# Tuning a nanobody against an archaeal aspartic protease

The target is a clan AA aspartic protease from Candidatus Marsarchaeota group 2, possibly one domain of a larger protein. All structures and effects described here are computed, not measured.

Target sequence: MNVQLKVAGFTGEFKVDTGFDGTLLVDSRLFDGIPGGVQGSAVFRTAAGPVNGFAKLAVVEFGSKKLEAVAYHVLGFDVNLVGEPLIRRLGVLLDYKEGRVVDP

Starting nanobody: QVQLVQSGGGLVQAGGSLRLSCAASVRGYKIIIMGWYRQAPGKQRELVADISLTRFANYADSGKGRFTISRDNAKNTVYLQMNRLKPEDTAVYYCHALLIGPRIENAWGQGTQVTVSS

Residues are numbered sequentially along each chain, not by an antibody scheme.

The nanobody starts with all three CDR loops engaged. In CDR1, Lys30 hydrogen-bonds to the target's Gln39, and Ile32 rests on its Leu57 and Val70. CDR2 follows the target's Lys65 to Glu68, while CDR3 covers its Phe44, Val70 and Tyr72. The binder's Asp50 and framework Leu47 meet Arg89 on a target helix.

## Lys30 to Trp, Phe56 to Ile

Lys30 hydrogen-bonds to the target's Gln39, including its backbone. Phe56, in CDR2, lies along the target's Lys66, Leu67 and Glu68.

In the prediction, this mutant looks like a far worse binder than the starting design. It cannot be placed reliably on the target, and either swap could be responsible.

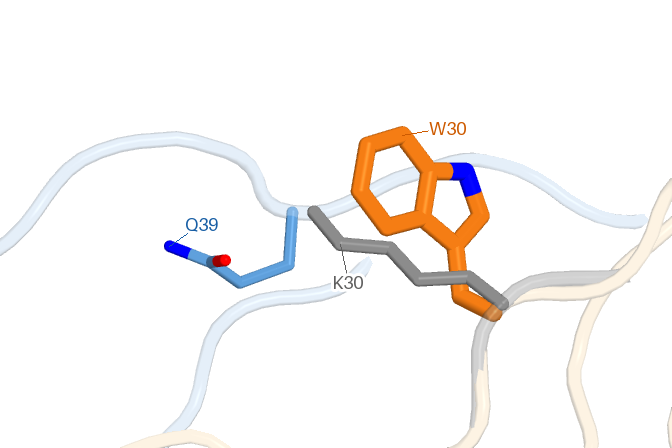
Lys30 to Trp near the target's Gln39, laid onto the earlier pose, with the old side chain gray, the new one orange and target residues blue. In every panel, a dashed line is a polar contact in that particular model; the text follows the consensus of the predictions, so the two can differ.

## Leu98 to Tyr, Ile104 to Pro, Asn106 to Asp

In CDR3, Leu98 grazes the target's Thr23 and Val70, Ile104 rests on its Phe44 and Tyr72, and Asn106 just reaches its Asp21.

The mutant is predicted to bind more readily, and all three swaps are kept. Tyr98 sits properly against Thr23 and Val70, while Pro104 keeps the old contacts and adds the target's Ala42. Asp106 has no stable partner, and the binder's Ile32 leaves the target's Leu57. A larger ring and a stiffer loop could both help, but their shares cannot be separated.

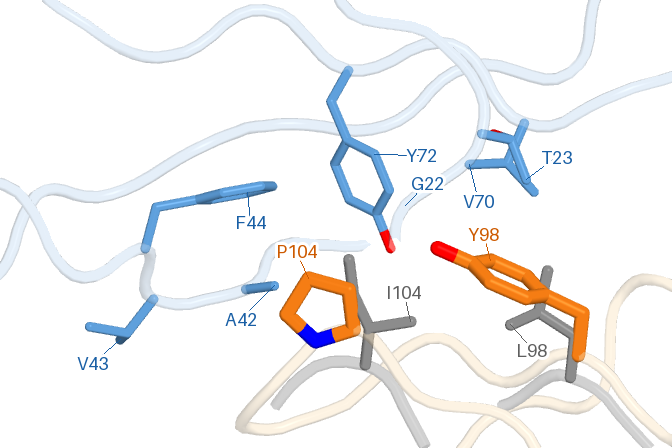
Ile104 to Pro and Leu98 to Tyr, with target residues including Thr23, Ala42, Phe44, Val70 and Tyr72.

## Ile33 to Tyr

Ile33, in CDR1, leans on the target's Arg89.

The computed effect on binding, judged against the best design so far, is a reduction, so Ile33 stays. Tyr33 still touches Arg89, and the binder's Leu53 and Tyr98 even gain contacts, with the target's Leu57 and Tyr72 respectively. The contacts do not explain the loss.

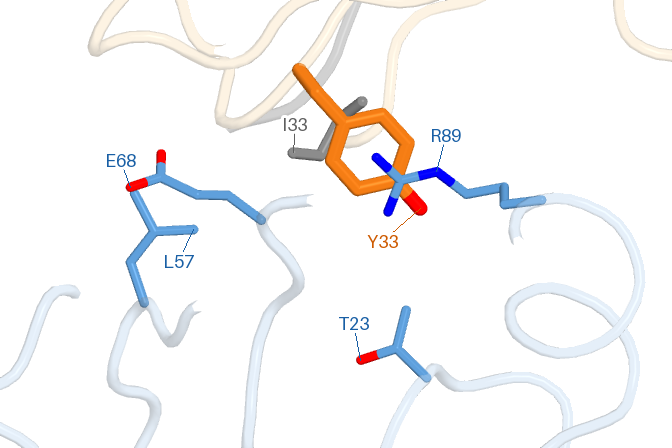
Ile33 to Tyr, with the target's Thr23, Leu57, Glu68 and Arg89.

## Phe56 to Asn

Phe56 spans the target strand from Lys66 to Glu68.

This mutant looks like a worse binder in the prediction and is set aside. Asn56 reaches only Glu68. A small polar side chain probably cannot replace the ring's cover of Leu67 and the hydrocarbon stem of Lys66.

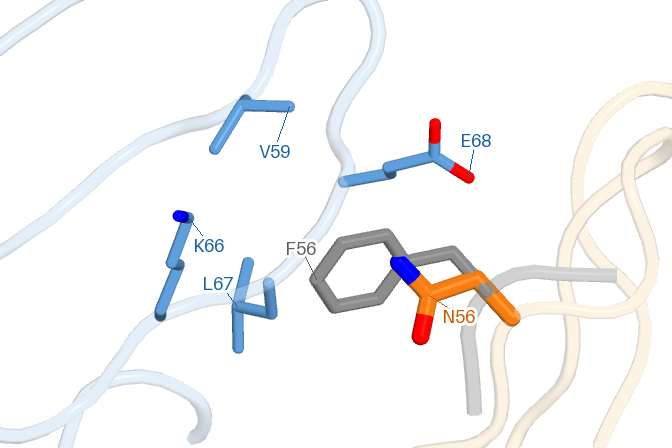
Phe56 to Asn, with the target's Val59, Lys66, Leu67 and Glu68.

## Lys30 to Tyr, Ser52 to Gly

Lys30 hydrogen-bonds to the target's Gln39, and Ser52, in CDR2, to its Glu68.

The mutant is expected to bind far less readily, and neither swap is kept. No dependable pose emerges. Glycine has no hydroxyl to offer and tyrosine is shaped very differently from lysine, so both bonds are at risk.

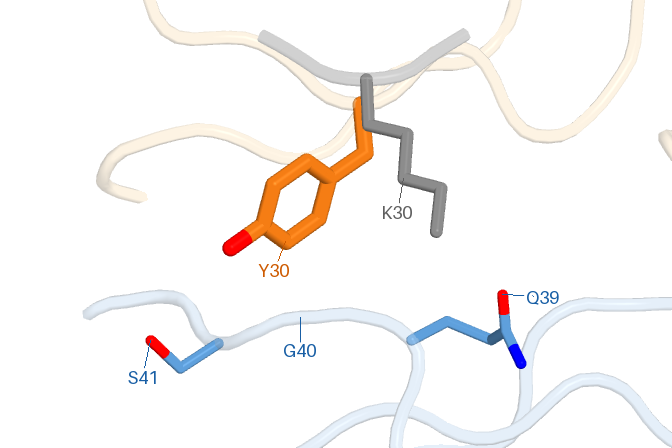
Lys30 to Tyr, laid onto the earlier pose, with the target's Gln39, Gly40 and Ser41.

## Asp50 to Leu

Asp50, in CDR2, forms a salt bridge with the target's Arg89.

The predicted effect is a large reduction in binding, so Asp50 stays. The mutant finds no convincing position on the target. Leucine is close to aspartate in size, which suggests that the missing negative charge is what matters.

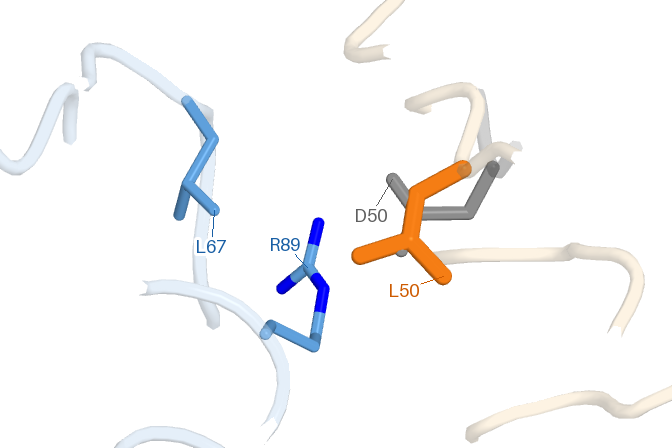
Asp50 to Leu, laid onto the earlier pose, with the target's Leu67 and Arg89.

## Tyr98 to Arg, Ile100 to Leu

Tyr98 lies against the target's Thr23 and Val70. Nearby in CDR3, Ile100 touches its Gly40, Ala55 and Val70.

As modelled, this is a worse binder than the best design so far, and it is dropped. Arg98 runs along the target's Asp21 to Thr23 loop and hydrogen-bonds to the Asp21 backbone. Leu100 touches the target's Gln39, Gly40, Ala55 and Tyr72. Neither now covers Val70, which may outweigh the new bond.

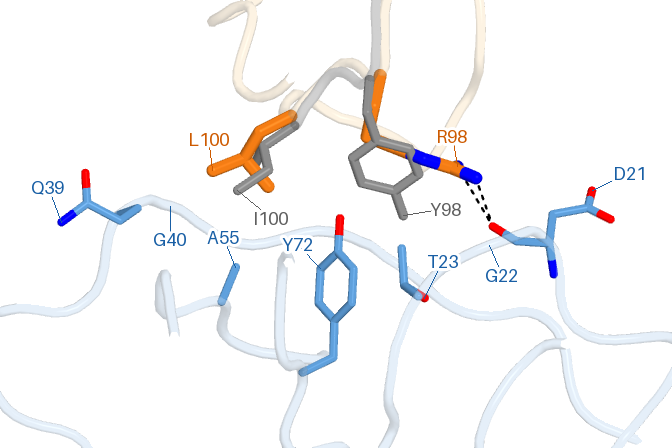
Ile100 to Leu and Tyr98 to Arg, with target residues including Asp21, Thr23, Gly40, Ala55 and Tyr72.

## Arg103 to Gln

Arg103, in CDR3, sits near another positive charge, the target's Arg45.

The mutant is predicted to bind about as before, and Arg103 is retained. Gln103 brushes the target's Ala42 and Val43, and the binder's Ile100 picks up the target's Gln39. The like-charge pairing apparently costs little, perhaps because water screens it.

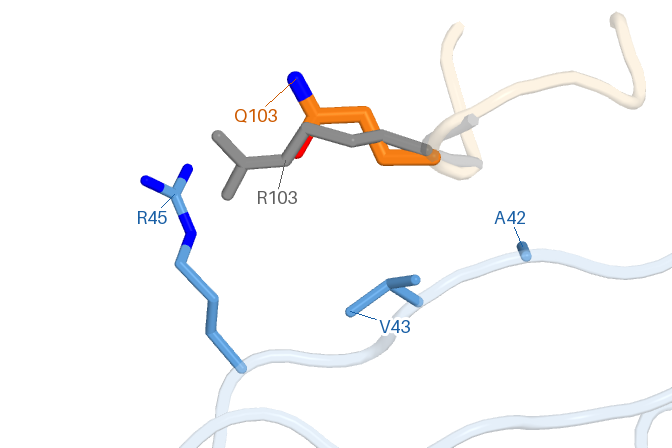
Arg103 to Gln, with the target's Ala42, Val43 and Arg45.

## Ile32 to Met

In the best design so far, Ile32 rests only on the target's Val70.

The computed effect on binding is an improvement, and Met32 is carried forward. It reaches the target's Gln39 and Leu57 as well as Val70, so a longer, flexible chain seems to fill this patch better. Elsewhere, the binder's Tyr37 gains a hydrogen bond and its Asp106 a salt bridge, both to the target's Arg88. Ile100 shifts from the target's Val70 to its Tyr72.

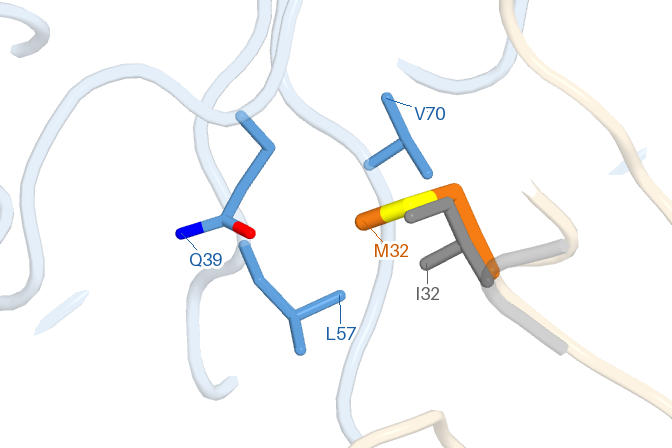
Ile32 to Met, with the target's Gln39, Leu57 and Val70.

## Thr54 to Pro, Gly101 to Leu

Thr54, in CDR2, hydrogen-bonds to the target's Glu68. Gly101, in CDR3, skims the target strand from Ser41 to Val43.

The prediction makes this a far worse binder, and both swaps are discarded. Its placement is uncertain. Proline cannot donate a hydrogen bond, and leucine may crowd the strand, but neither is tested alone.

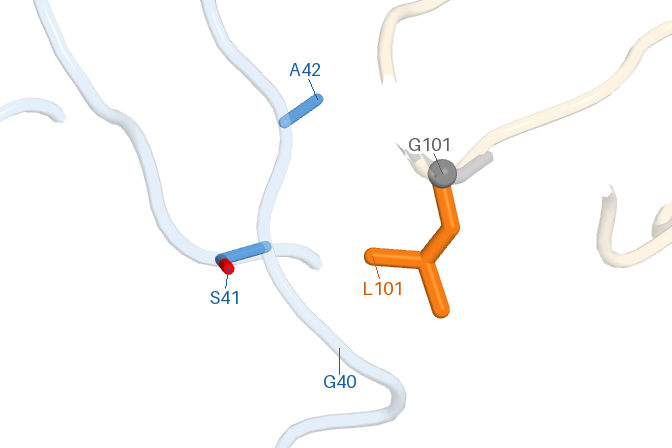
Gly101 to Leu, with the target's Gly40, Ser41 and Ala42.

## Thr54 to Ser

Here the only change is to Thr54, a hydrogen-bond partner of the target's Glu68.

The mutant is expected to bind much as before, and Thr54 stays. Ser54 makes the same bond, suggesting that threonine's methyl group adds little.

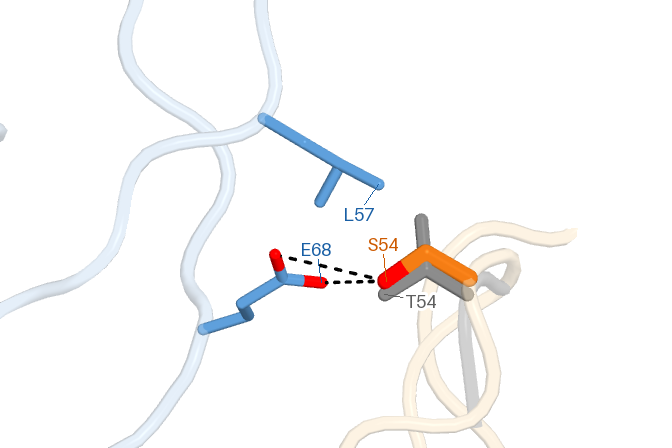
Thr54 to Ser, with the target's Leu57 and Glu68.

## Lys30 to Met

Lys30 still hydrogen-bonds to the target's Gln39.

The predicted effect is a large reduction in binding, so lysine remains. Met30 touches Gln39 but makes no hydrogen bond. Methionine has a similar shape without the charged amino group, so that group is probably essential here, which fits the earlier Trp and Tyr mutants too.

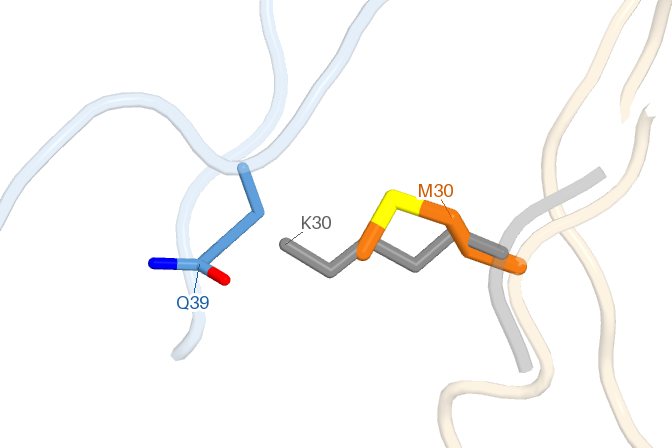
Lys30 to Met, with the target's Gln39.

## Ile33 to Met, Asp50 to Arg

Both residues touch the target's Arg89, with Asp50 supplying the salt bridge.

This mutant looks like a far worse binder in the modelling and is not kept. No trustworthy pose is found. Arg50 would turn attraction into repulsion, a likely cause given the Leu50 result, though Met33 may contribute.

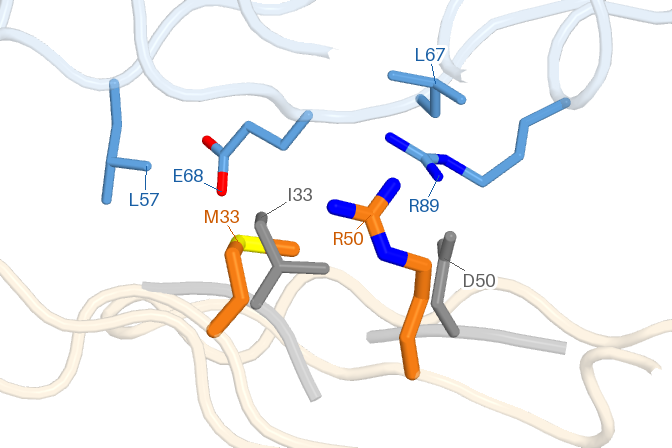
Ile33 to Met and Asp50 to Arg, with the target's Leu57, Leu67, Glu68 and Arg89.

## His96 to Glu, Leu99 to Ala

In CDR3, His96 hydrogen-bonds to the target's Arg88, and Leu99 makes slight contact with its Tyr72.

The mutant is predicted to bind more readily than the best design so far, and both swaps are kept. Glu96 forms a salt bridge with Arg88, and the binder's framework Trp108 settles against the same arginine. Ala99 makes no lasting contact. The new charge pair is a plausible reason, although trimming Leu99 could also help.

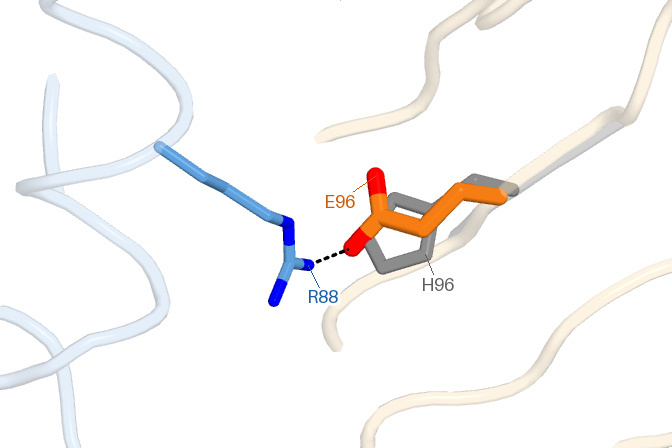
His96 to Glu, with the target's Arg88.

## Asp50 to Ile, Leu53 to Ile, Pro104 to Glu

Asp50 pairs with the target's Arg89, Leu53 in CDR2 grazes its Gln39 and Leu57, and Pro104 rests on its Ala42 and Phe44.

The computed effect is a large reduction in binding, and none of the swaps survives. Ile50 touches the target's Leu67 and Arg89 without a salt bridge, and Ile53 only brushes Leu57. Glu104 contacts the target's Tyr72 and hydrogen-bonds to its Gly22 backbone, but lies near its negative Asp21.

The interface also rearranges. The binder's Glu96, Tyr98 and Asp106 engage Arg89 while Ile33 and Leu47 leave it, and Lys30 loses its bond to Gln39. The new contacts apparently cannot replace the original ones.

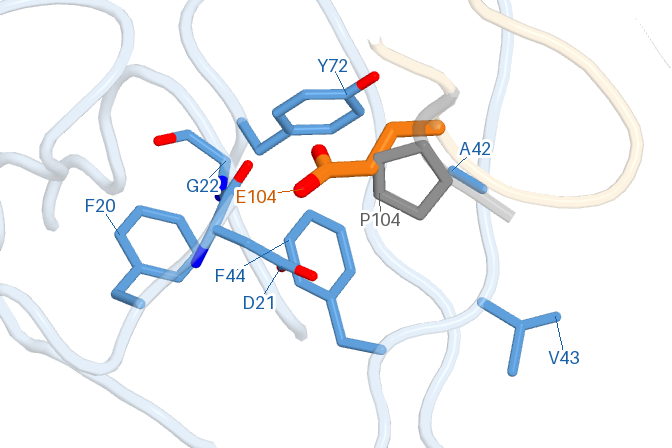
Pro104 to Glu, with target residues including Asp21, Gly22, Ala42, Phe44 and Tyr72.

## Ile33 to Glu, Phe56 to Tyr, Tyr98 to Val

Ile33 touches the target's Arg89, and Phe56 its Lys66 to Glu68. Tyr98 by now covers the target's Gly22, Thr23, Val70 and Pro85, and hydrogen-bonds to its Tyr72 and Asp21 backbone.

This mutant looks like a worse binder in the prediction and is set aside. Glu33 gains a salt bridge to Arg89 and a hydrogen bond to the Val70 backbone, and Tyr56 keeps the old ring's contacts. Val98, however, retains only Thr23, and the binder's Tyr37 loses its bond to the target's Arg88. Shrinking position 98 is the likeliest cost, though it is not isolated.

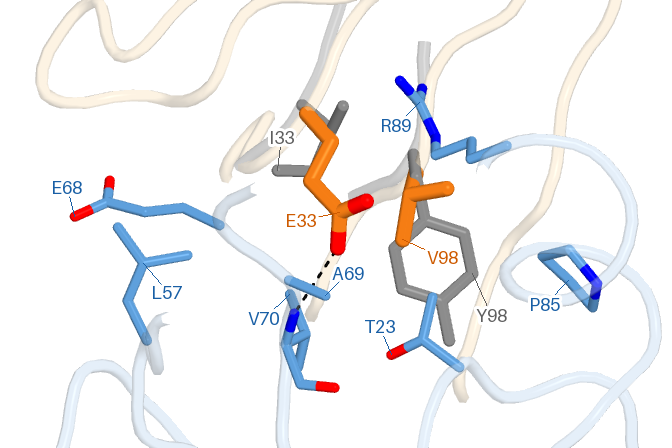
Tyr98 to Val and Ile33 to Glu, with target residues including Thr23, Val70, Pro85 and Arg89.

## The best design

The best design overall carries Ile32 to Met, His96 to Glu, Leu98 to Tyr, Leu99 to Ala, Ile104 to Pro and Asn106 to Asp. It is predicted to bind far better than the start, with a confidently modelled interface.

Final nanobody: QVQLVQSGGGLVQAGGSLRLSCAASVRGYKIMIMGWYRQAPGKQRELVADISLTRFANYADSGKGRFTISRDNAKNTVYLQMNRLKPEDTAVYYCEAYAIGPRPEDAWGQGTQVTVSS

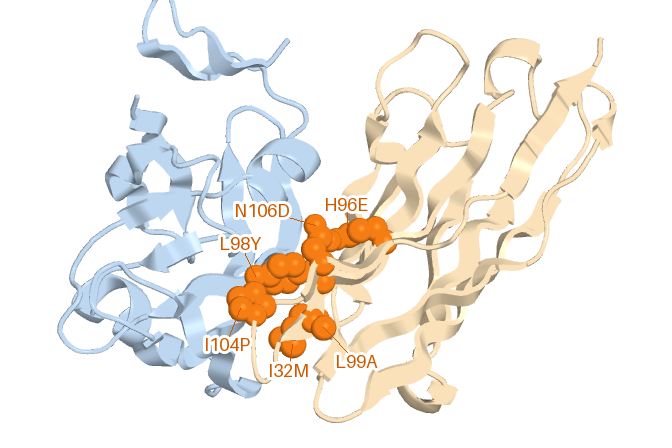
The whole final complex, with the target pale blue, the binder pale orange and the side chains that differ from the start as orange spheres.

## What this target wants from a binder

The predictions favor acidic partners for the target's helical arginines: Asp50 for Arg89, and Glu96 and Asp106 for Arg88, supported by Tyr37 and Trp108. They also favor hydrogen-bond donors along the target's strands, with Lys30 at Gln39, Ser52 at Glu68, and threonine or serine at binder position 54, also at Glu68.

Close packing does the rest. Met32 suits the target's Leu57 and Val70, and Phe56 suits its Lys66 to Glu68. The best design also fits Tyr98 between the target's Thr23 and Val70 and sets Pro104 on its Ala42 and Phe44, though those swaps arrive together.

The predictions argue most strongly against replacing Lys30 or Asp50. They also disfavor tyrosine at binder position 33, a small polar residue at 56 and, less certainly, giving up the ring at 98. Removing the charge at binder position 103 brings no predicted gain.